Q: The target is a DUF2384 domain-containing protein from Geoalkalibacter subterraneus.

Target sequence: MSVAEIIDYPQSLSDWVTTARSGIPRRVLDELAGLLGVKVADLAPQLHVSARTLNRYGADKLLPADLSERILIILRTYERAREVFGDPVKASAWLKRPNRVLGGQTPLDLLDTIFGTEQIMNLLGRIEHGVYS

Starting antibody Fv, numbered sequentially along each chain: VH: EVQLQESGPSLVKPSQTLSLTCSVTGDSVSTNRWSWIRKFPGNKLEYMGYIFLLGITGYHPSLKSRISITRDTSKNQHYLQLSSVTTEDTATYYCANNALRYWGEGTLVTVSA VL: DIVLTQSPATLSVTPGDSVSLSCRASQSIDSRLHWYQQKSHESPRLLIKYASTLQSGIPSRFSGSGSGTDFTLSINSVETEDFGMYFCQQNDEVPLTFGGGTKLEIK

Folding the sequences together gives this model.
């Protein structure tokens, strides 16, 4: 099952808010890390928790709202990249690639703050519309 | 507003596979967690499992060897398959959204010879 | 699995009475407890989420309280449309679990 088939439905911010508040299962993080080609521990900075804290959650535990939201932000950014590049492998590679426009940081590095996330979403919008800087 | 409707056979023989479809309609069709729940005679509710973003599923441990929850995003449908059924699987089956706020009408499935 | 124990199993009351239904969790679930009503031949209806948040369209005679392991659903001045089954449900971990239910019936 491709990621496109999974996240093909129309979505609203209200749906993402409800999802974050309800909590997501810990195993969603494992799957996201797999799709990105990184270890779960590598995402700890973007999630604002230690790797030890992440390891204490069982796969079926519904995560706290703030942790769930940060995971969903990364997921939503991955989905946006997949939409722009039309290929999940290209999307994950782009997110991990050092980028001169970002001062040598990777797009994934910048997802540790809402401001960095906004930069990445704007950059993806520029790429989609042929206005790359 | 989201509306859910279960469909499938009302009678299934022991050892067969129970297959149900949940059709979803409404203003906004969520890609969040969609769940299957069943209500046994005697009013006991059991959460069977879910399908979530990225195709992630989670199943009740007692059902894990026999259950499959899948979906077809192009049809806005979710599917339940429960293999090797027995008379103990006789129940009313519901689909429900992520927060279990919206439930289908339920469909009674009887397992008998 | 988190076990939810509801009591009493049955409440027989006259319309106008005020009642309280109990739900006890086998471990702390903070406030991640929802209450549902199910009338005969109907689907469950969400009344209260997160222990105390009354859902839109639910009469104000319904209220919820509690946290940790002990939770209460209260109905002030029961009306004839309130008779039916009431279930609590935990949203702390999968599998989500339900209490055995309390039947509210007319005396």
């Amino acid at each position: 099952m491709s990621v496109a088939e999974i996240i093909d439905y129309p979505q609203s911010l209200s749906d993402w808010v409800t999802t974050a508040r309800s909590g997501i299962p810990r195993r969603v993080l494992d799957e996201l890390a797999g799709l990105l080609g990184v270890k779960v521990a590598d995402l700890a900075p973007q999630l604002h928790v230690s790797a030890r804290t992440l390891n204490r959650y069982g796969a079926d535990k519904l995560l706290p709202a703030d942790l769930s939201e940060r995971i969903l932000i990364i997921l939503r950014t991955y989905e946006r990249a997949r939409e722009v590049f039309g290929d999940p492998v290209k999307a994950s590679a782009w997110l991990k690639r050092p980028n001169r426009v970002l001062g040598g940081q990777t797009p994934l590095d910048l997802l540790d703050t809402i401001f960095g996330t906004e930069q990445i979403m704007n950059l993806l919008g520029r790429i989609e519309h042929g206005v790359y800087s | 507003e989201v509306q859910l409707q279960e469909s499938g056979p009302s009678l299934v023989k022991p050892s067969q596979t129970l297959s149900l479809t949940c059709s979803v309609t409404g203003d906004s069709v969520s890609t969040n967690r969609w769940s299957w729940i069943r209500k046994f005679p005697g009013n006991k509710l059991e959460y069977m499992g879910y399908i979530f973003l990225l195709g992630i599923t989670g199943y009740h441990p007692s059902l894990k060897s026999r259950i499959s929850i899948t979906r077809d995003t192009s049809k806005n449908q979710h599917y339940l398959q429960l293999s090797s059924v027995t008379t103990e699987d006789t129940a009313t089956y519901y689909c429900a959204n992520n927060a279990l706020r919206y439930w289908g009408e339920g469909t009674l499935v009887t397992v008998s010879a | 699995d988190i076990v939810l124990t509801q009591s009493p199993a049955t409440l027989s009351v006259t319309p106008g009475d005020s009642v309280s239904l109990s739900c006890r969790a086998s471990q702390s679930i903070d406030s991640r407890l929802h209450w549902y009503q199910q009338k005969s031949h109907e689907s469950p209806r969400l009344l209260i989420k997160y222990a105390s948040t009354l859902q839109s369209g639910i009469p104000s005679r319904f209220s919820g309280s509690g946290s940790g392991t002990d939770f209460t659903l209260s109905i002030n001045s029961v009306e004839t449309e309130d008779f039916g089954m009431y279930f609590c449900q935990q949203n702390d971990e999968v599998p989500l679990t339900f209490g055995g239910g309390t039947k509210l019936e007319i005396k």

A: Every structure and binding outcome discussed here is computed rather than measured.

Q: With H: and L: marking the antibody's heavy and light chains, and target residues unprefixed, what does H:G55W do?

A: It ranks lower, so the starting design remains the reference, the best so far. The CDR-H2 glycine only grazes Ile6. Tryptophan reaches Leu35, but neighbouring H:Leu54 loses Leu75, suggesting that the bulky ring disturbs existing packing.

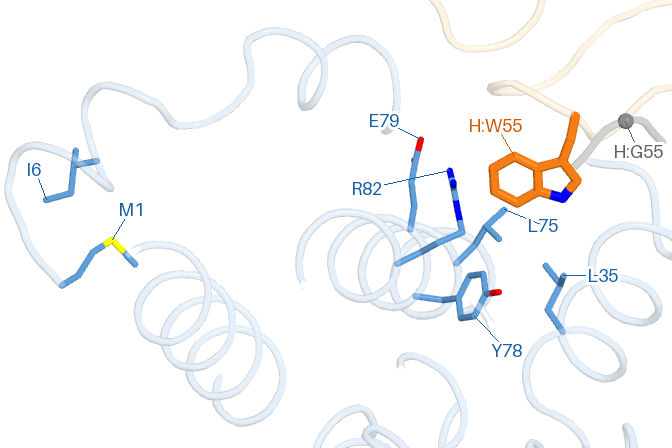
H:G55W near Ile6, Leu35 and Leu75, with the old side chain gray, the new one orange and target residues blue. The close-ups each come from a single predicted structure, whose polar contacts are dashed; the discussion ignores those that don't recur across predictions.

Q: And H:L53G, in the same loop?

A: It is predicted to bind far worse. H:Leu53 rests against Trp16 and Leu75, whereas the glycine variant cannot be placed reliably. Losing a hydrophobic anchor and loosening the backbone are plausible causes.

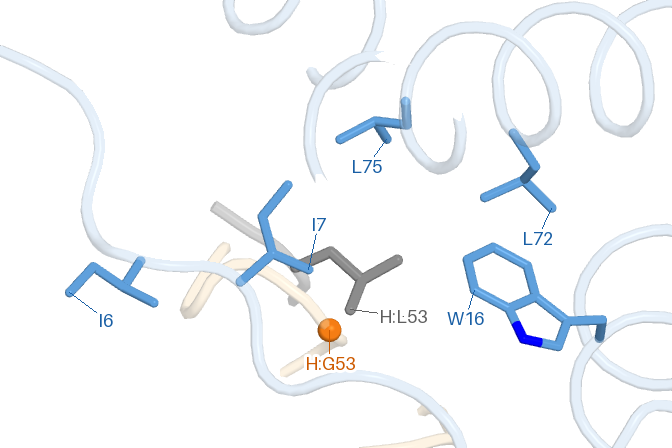
H:L53G beside Trp16, Leu72 and Leu75.

Q: How does L:V94I fare?

A: It ranks higher and becomes the reference. This CDR-L3 position keeps its backbone hydrogen bond with Asp60 and its contact with Leu62. Isoleucine, one carbon larger, also leans against Asp60, probably giving a snugger fit.

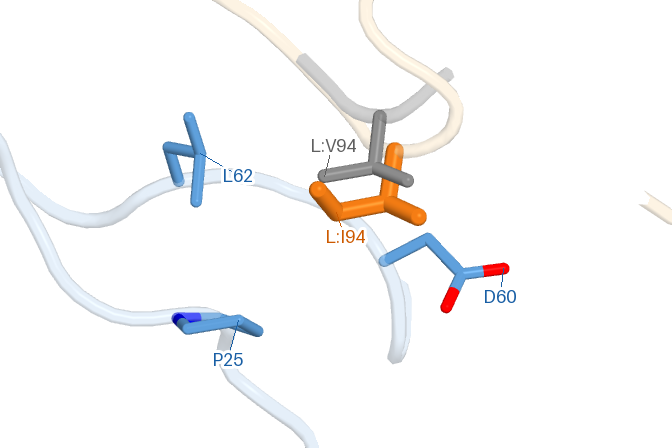
L:V94I with Pro25, Asp60 and Leu62.

Q: What about H:L54N?

A: This substitution is expected to reduce affinity sharply. In the reference, H:Leu54 lies among Met1, Ile6, Leu35 and Leu75. Asparagine retains only Leu75, and its polar amide seems ill suited to that oily patch. H:Phe52 gains Leu72, but H:Asn32 lets go of Thr19.

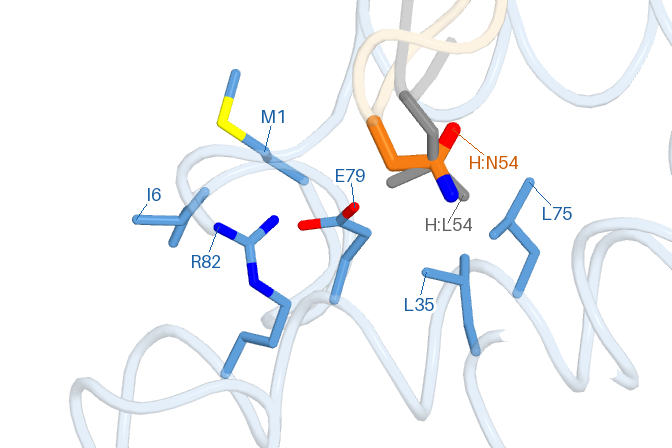
H:L54N among Met1, Ile6, Leu35 and Leu75.

Q: What happens with L:N91R?

A: Predicted binding is worse. Both CDR-L3 residues hydrogen-bond to the Ser22 backbone, and arginine adds contact with Leu62, while H:Leu54 loses Ile6. These changes do not clearly explain the decline.

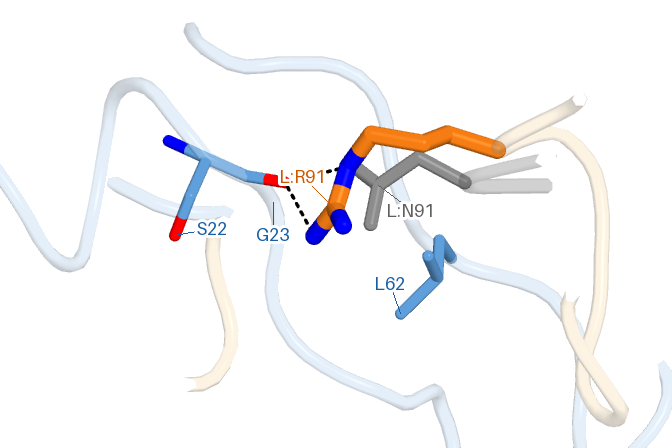
L:N91R near Ser22, Gly23 and Leu62.

Q: And L:Y50L, in CDR-L2?

A: It ranks about the same, and the reference stands. Tyrosine hydrogen-bonds to the Arg21 backbone, whereas leucine finds no lasting partner, so that bond appears dispensable. H:Leu54 again loses Ile6, here without evident cost.

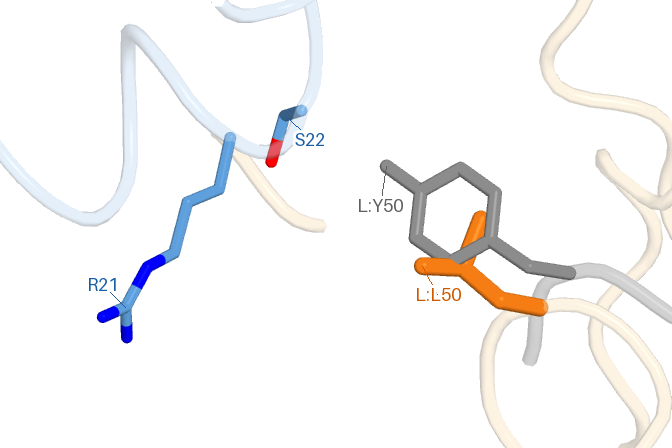
L:Y50L beside Arg21 and Ser22.

Q: Where does H:F52L land?

A: It ranks far lower. The CDR-H2 phenylalanine spans Thr19, Ile24 and Val28, but leucine merely brushes Val28, and H:Leu54 loses Leu35. Hydrophobicity alone seems insufficient without the ring's breadth.

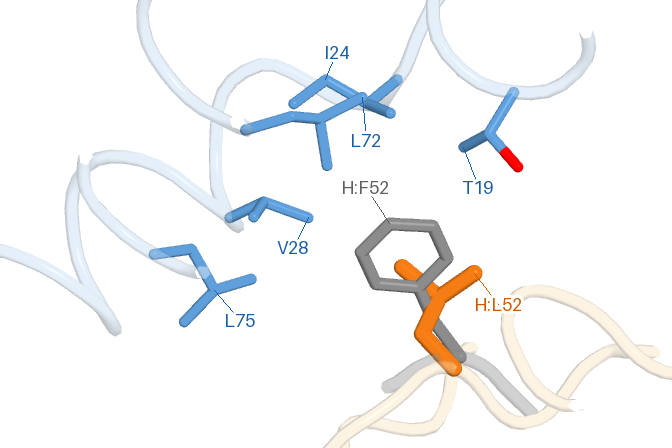
H:F52L facing Thr19, Ile24 and Val28.

Q: What does H:T57I do?

A: It is predicted to bind worse. Threonine hardly meets Arg27, while the isoleucine's backbone hydrogen-bonds to it, and H:Phe52 gains Pro25. However, H:Leu53 loses Trp16 and H:Leu54 loses Ile6, so CDR-H2 may settle less favorably overall.

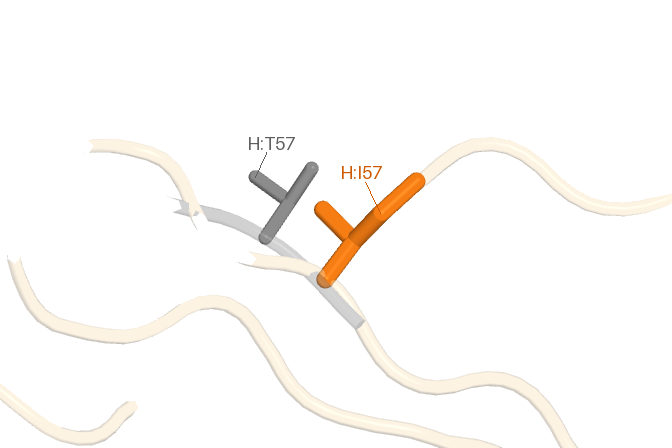
H:T57I, with no target residue near enough to draw.

Q: How about H:V29I, in CDR-H1?

A: Predicted binding is essentially unchanged, so valine stays. It only skims Tyr9 and Pro10, and isoleucine makes no persistent contact, which suggests a peripheral position. H:Leu54 also parts from Ile6.

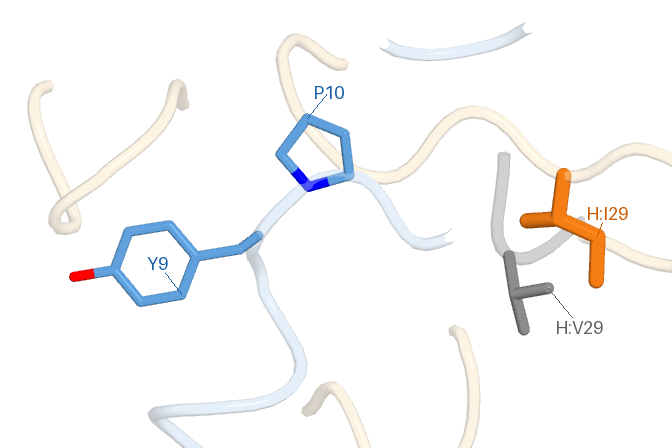
H:V29I near Tyr9 and Pro10.

Q: The next step is H:D27S/H:N32I. What is the result?

A: The pair is expected to enhance affinity and is carried forward. Neither aspartate nor serine at H:27 steadily engages the target. H:Asn32 hydrogen-bonds to Asp15 and Thr19, whereas isoleucine nestles against Asp15, Trp16 and Thr19. Nonpolar packing may serve CDR-H1 better than bonds that compete with water, but neither substitution can be credited alone.

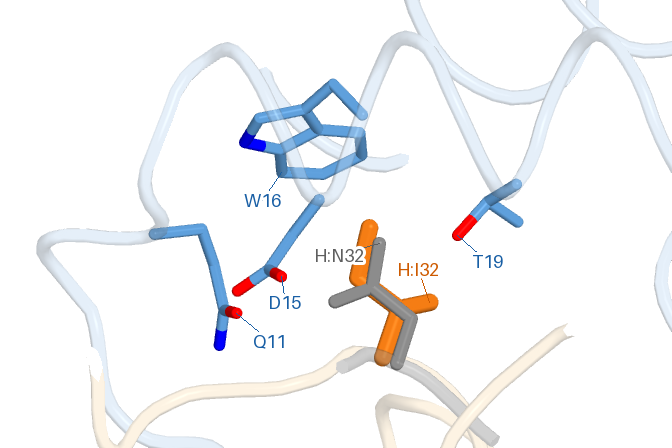
H:N32I with Asp15, Trp16 and Thr19.

Q: What follows from L:L96T?

A: It ranks far lower. This CDR-L3 leucine has only marginal contact with Leu62, and threonine has no stable partner. The contacts do not explain so large a drop; perhaps leucine supports the loop or the pairing of the antibody chains.

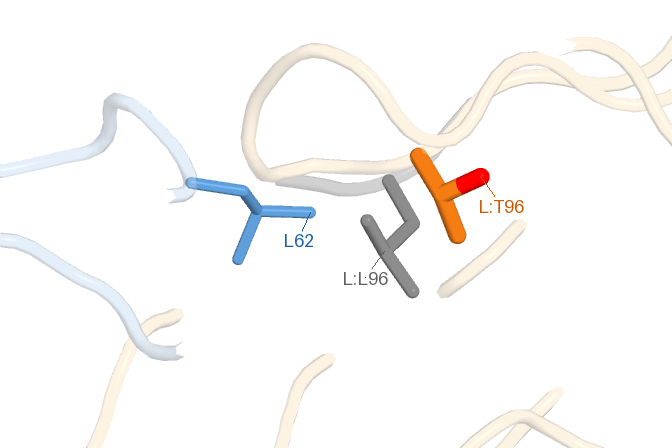
L:L96T beside Leu62.

Q: And H:T31S?

A: It is about level with the reference and is not adopted. Threonine lightly touches Gln11 and Asp15, and serine only Asp15, so the missing methyl group probably contributes little. H:Asn98 in CDR-H3 picks up Thr18 without apparent net benefit.

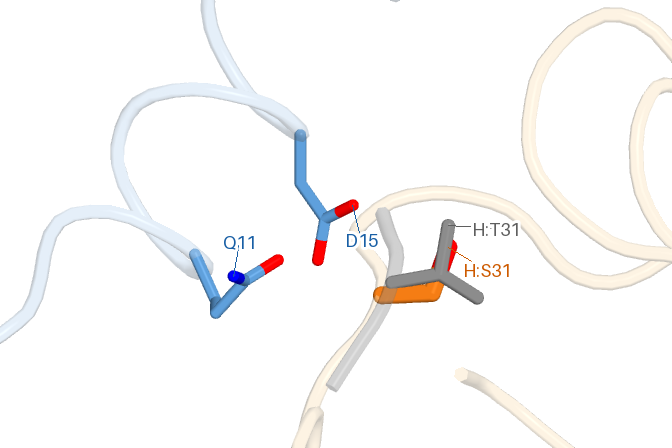
H:T31S near Gln11 and Asp15.

Q: How does H:I32V/H:F52R compare?

A: It is predicted to bind much worse, and its placement is too uncertain to assign contacts. In the reference, H:Ile32 meets Asp15, Trp16 and Thr19, while H:Phe52 covers Thr19, Ile24, Val28 and Leu72. A charge on that largely nonpolar surface is a likely liability, though the shorter valine may also contribute.

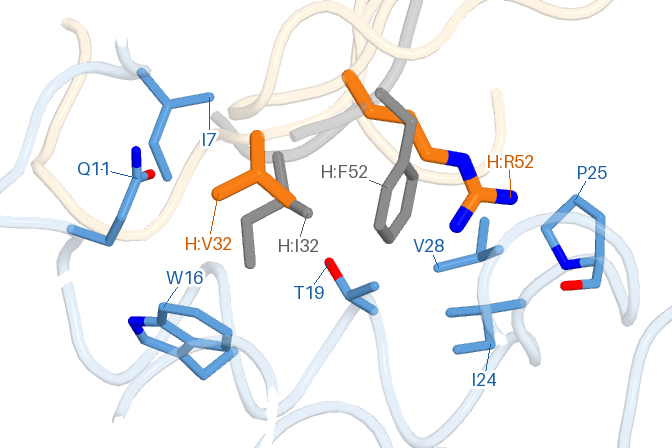
H:I32V/H:F52R laid onto the earlier design's pose, near Trp16, Thr19, Ile24 and Val28.

Q: What about H:T31G?

A: It ranks higher, giving a new reference. Threonine's faint contacts with Gln11 and Asp15 give way to a hydrogen bond from the glycine backbone to Asp8. H:Ser28 now meets Gln11, and H:Ser30 and H:Arg33 bond to the backbones of Tyr9 and Gly23, respectively. In exchange, H:Ile32 loses Trp16 and Thr19, and H:Leu53 loses Trp16. Since serine made no difference, glycine's backbone freedom probably lets CDR-H1 resettle.

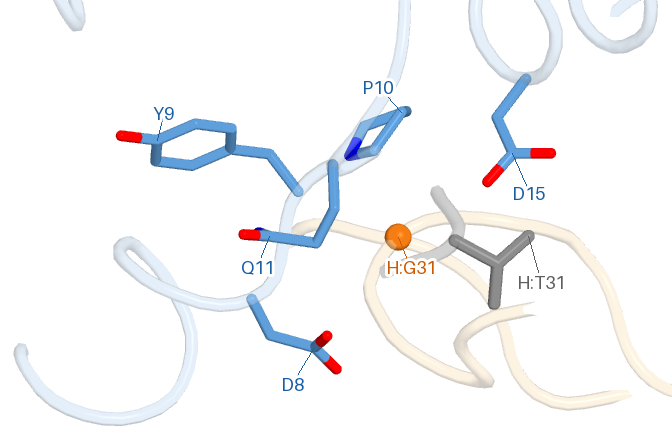
H:T31G with Asp8, Tyr9, Gln11 and Asp15.

Q: What does H:L53Y/H:I56F do?

A: Together they are expected to reduce affinity. At H:53, tyrosine trades leucine's Val28 and Leu75 for Glu79. At H:56, phenylalanine keeps Val28 and Glu31 but exchanges Arg27 for Leu35. H:Ile32 regains Trp16 and Thr19, yet H:Ser28 loses Gln11, H:Ser30 its bond to Tyr9, and H:Phe52 its contact with Thr19. The larger rings may crowd the interface, though this step cannot separate their effects.

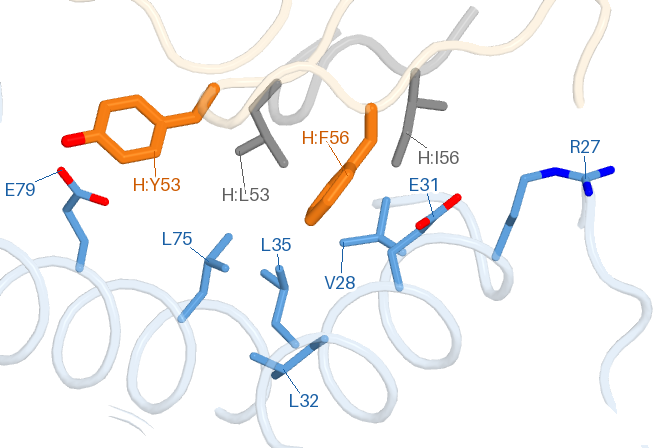
H:L53Y/H:I56F among Val28, Glu31, Leu35, Leu75 and Glu79.

Q: And H:L53Y alone?

A: It ranks lower than the reference. Tyrosine keeps Leu75, leaves Val28 and reaches Trp16 and Glu79, and the antibody shifts on the target. H:Leu54 gains Glu79 and H:Asn98 gains Thr19, while H:Ser30 loses its Tyr9 bond and Gln11 packing, and H:Phe52 loses Pro25. With glycine also unfavorable here, leucine's intermediate size seems the better fit.

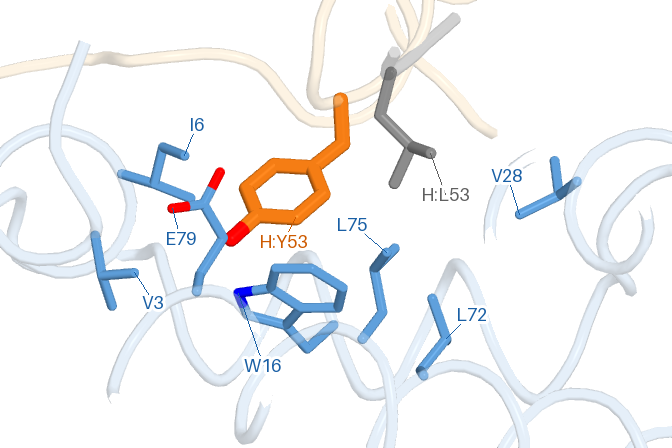
H:L53Y near Trp16, Val28, Leu75 and Glu79.

Q: Which design comes out best overall?

A: The one carrying H:D27S/H:T31G/H:N32I/L:V94I. It ranks far higher than the start, and its interface is modelled with confidence.

Its sequence: VH: EVQLQESGPSLVKPSQTLSLTCSVTGSSVSGIRWSWIRKFPGNKLEYMGYIFLLGITGYHPSLKSRISITRDTSKNQHYLQLSSVTTEDTATYYCANNALRYWGEGTLVTVSA VL: DIVLTQSPATLSVTPGDSVSLSCRASQSIDSRLHWYQQKSHESPRLLIKYASTLQSGIPSRFSGSGSGTDFTLSINSVETEDFGMYFCQQNDEIPLTFGGGTKLEIK

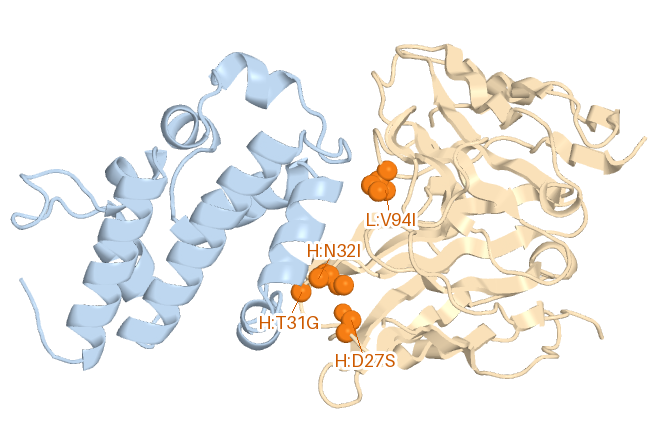
The whole final complex, with the target pale blue, the antibody pale orange and side chains that differ from the start as orange spheres.

Q: What does this target want from a binder?

A: The predictions favor a hydrophobic CDR-H2 fitted to the target's helices. That means a broad ring at H:Phe52 over Thr19, Ile24, Pro25 and Val28, with H:Leu53 and H:Leu54 covering Val28, Leu35 and Leu75, and H:Ile56 alongside.

In CDR-H1 they favor flexible H:Gly31, with the loop hydrogen-bonding around Asp8 and Tyr9, and nonpolar H:Ile32, whose benefit is seen only together with H:Ser27. In CDR-L3 they favor L:Ile94 against Asp60 and Leu62, and keeping L:Asn91 and L:Leu96. L:Asp92 forms a salt bridge with Lys61, though no step tests its value.

They argue against shrinking H:Phe52 or H:Leu53, putting small polar residues at H:54 or L:96, and adding bulk at H:53, H:55, H:57 or L:91. A new contact does not guarantee better predicted binding, especially when it comes at the expense of neighbouring packing.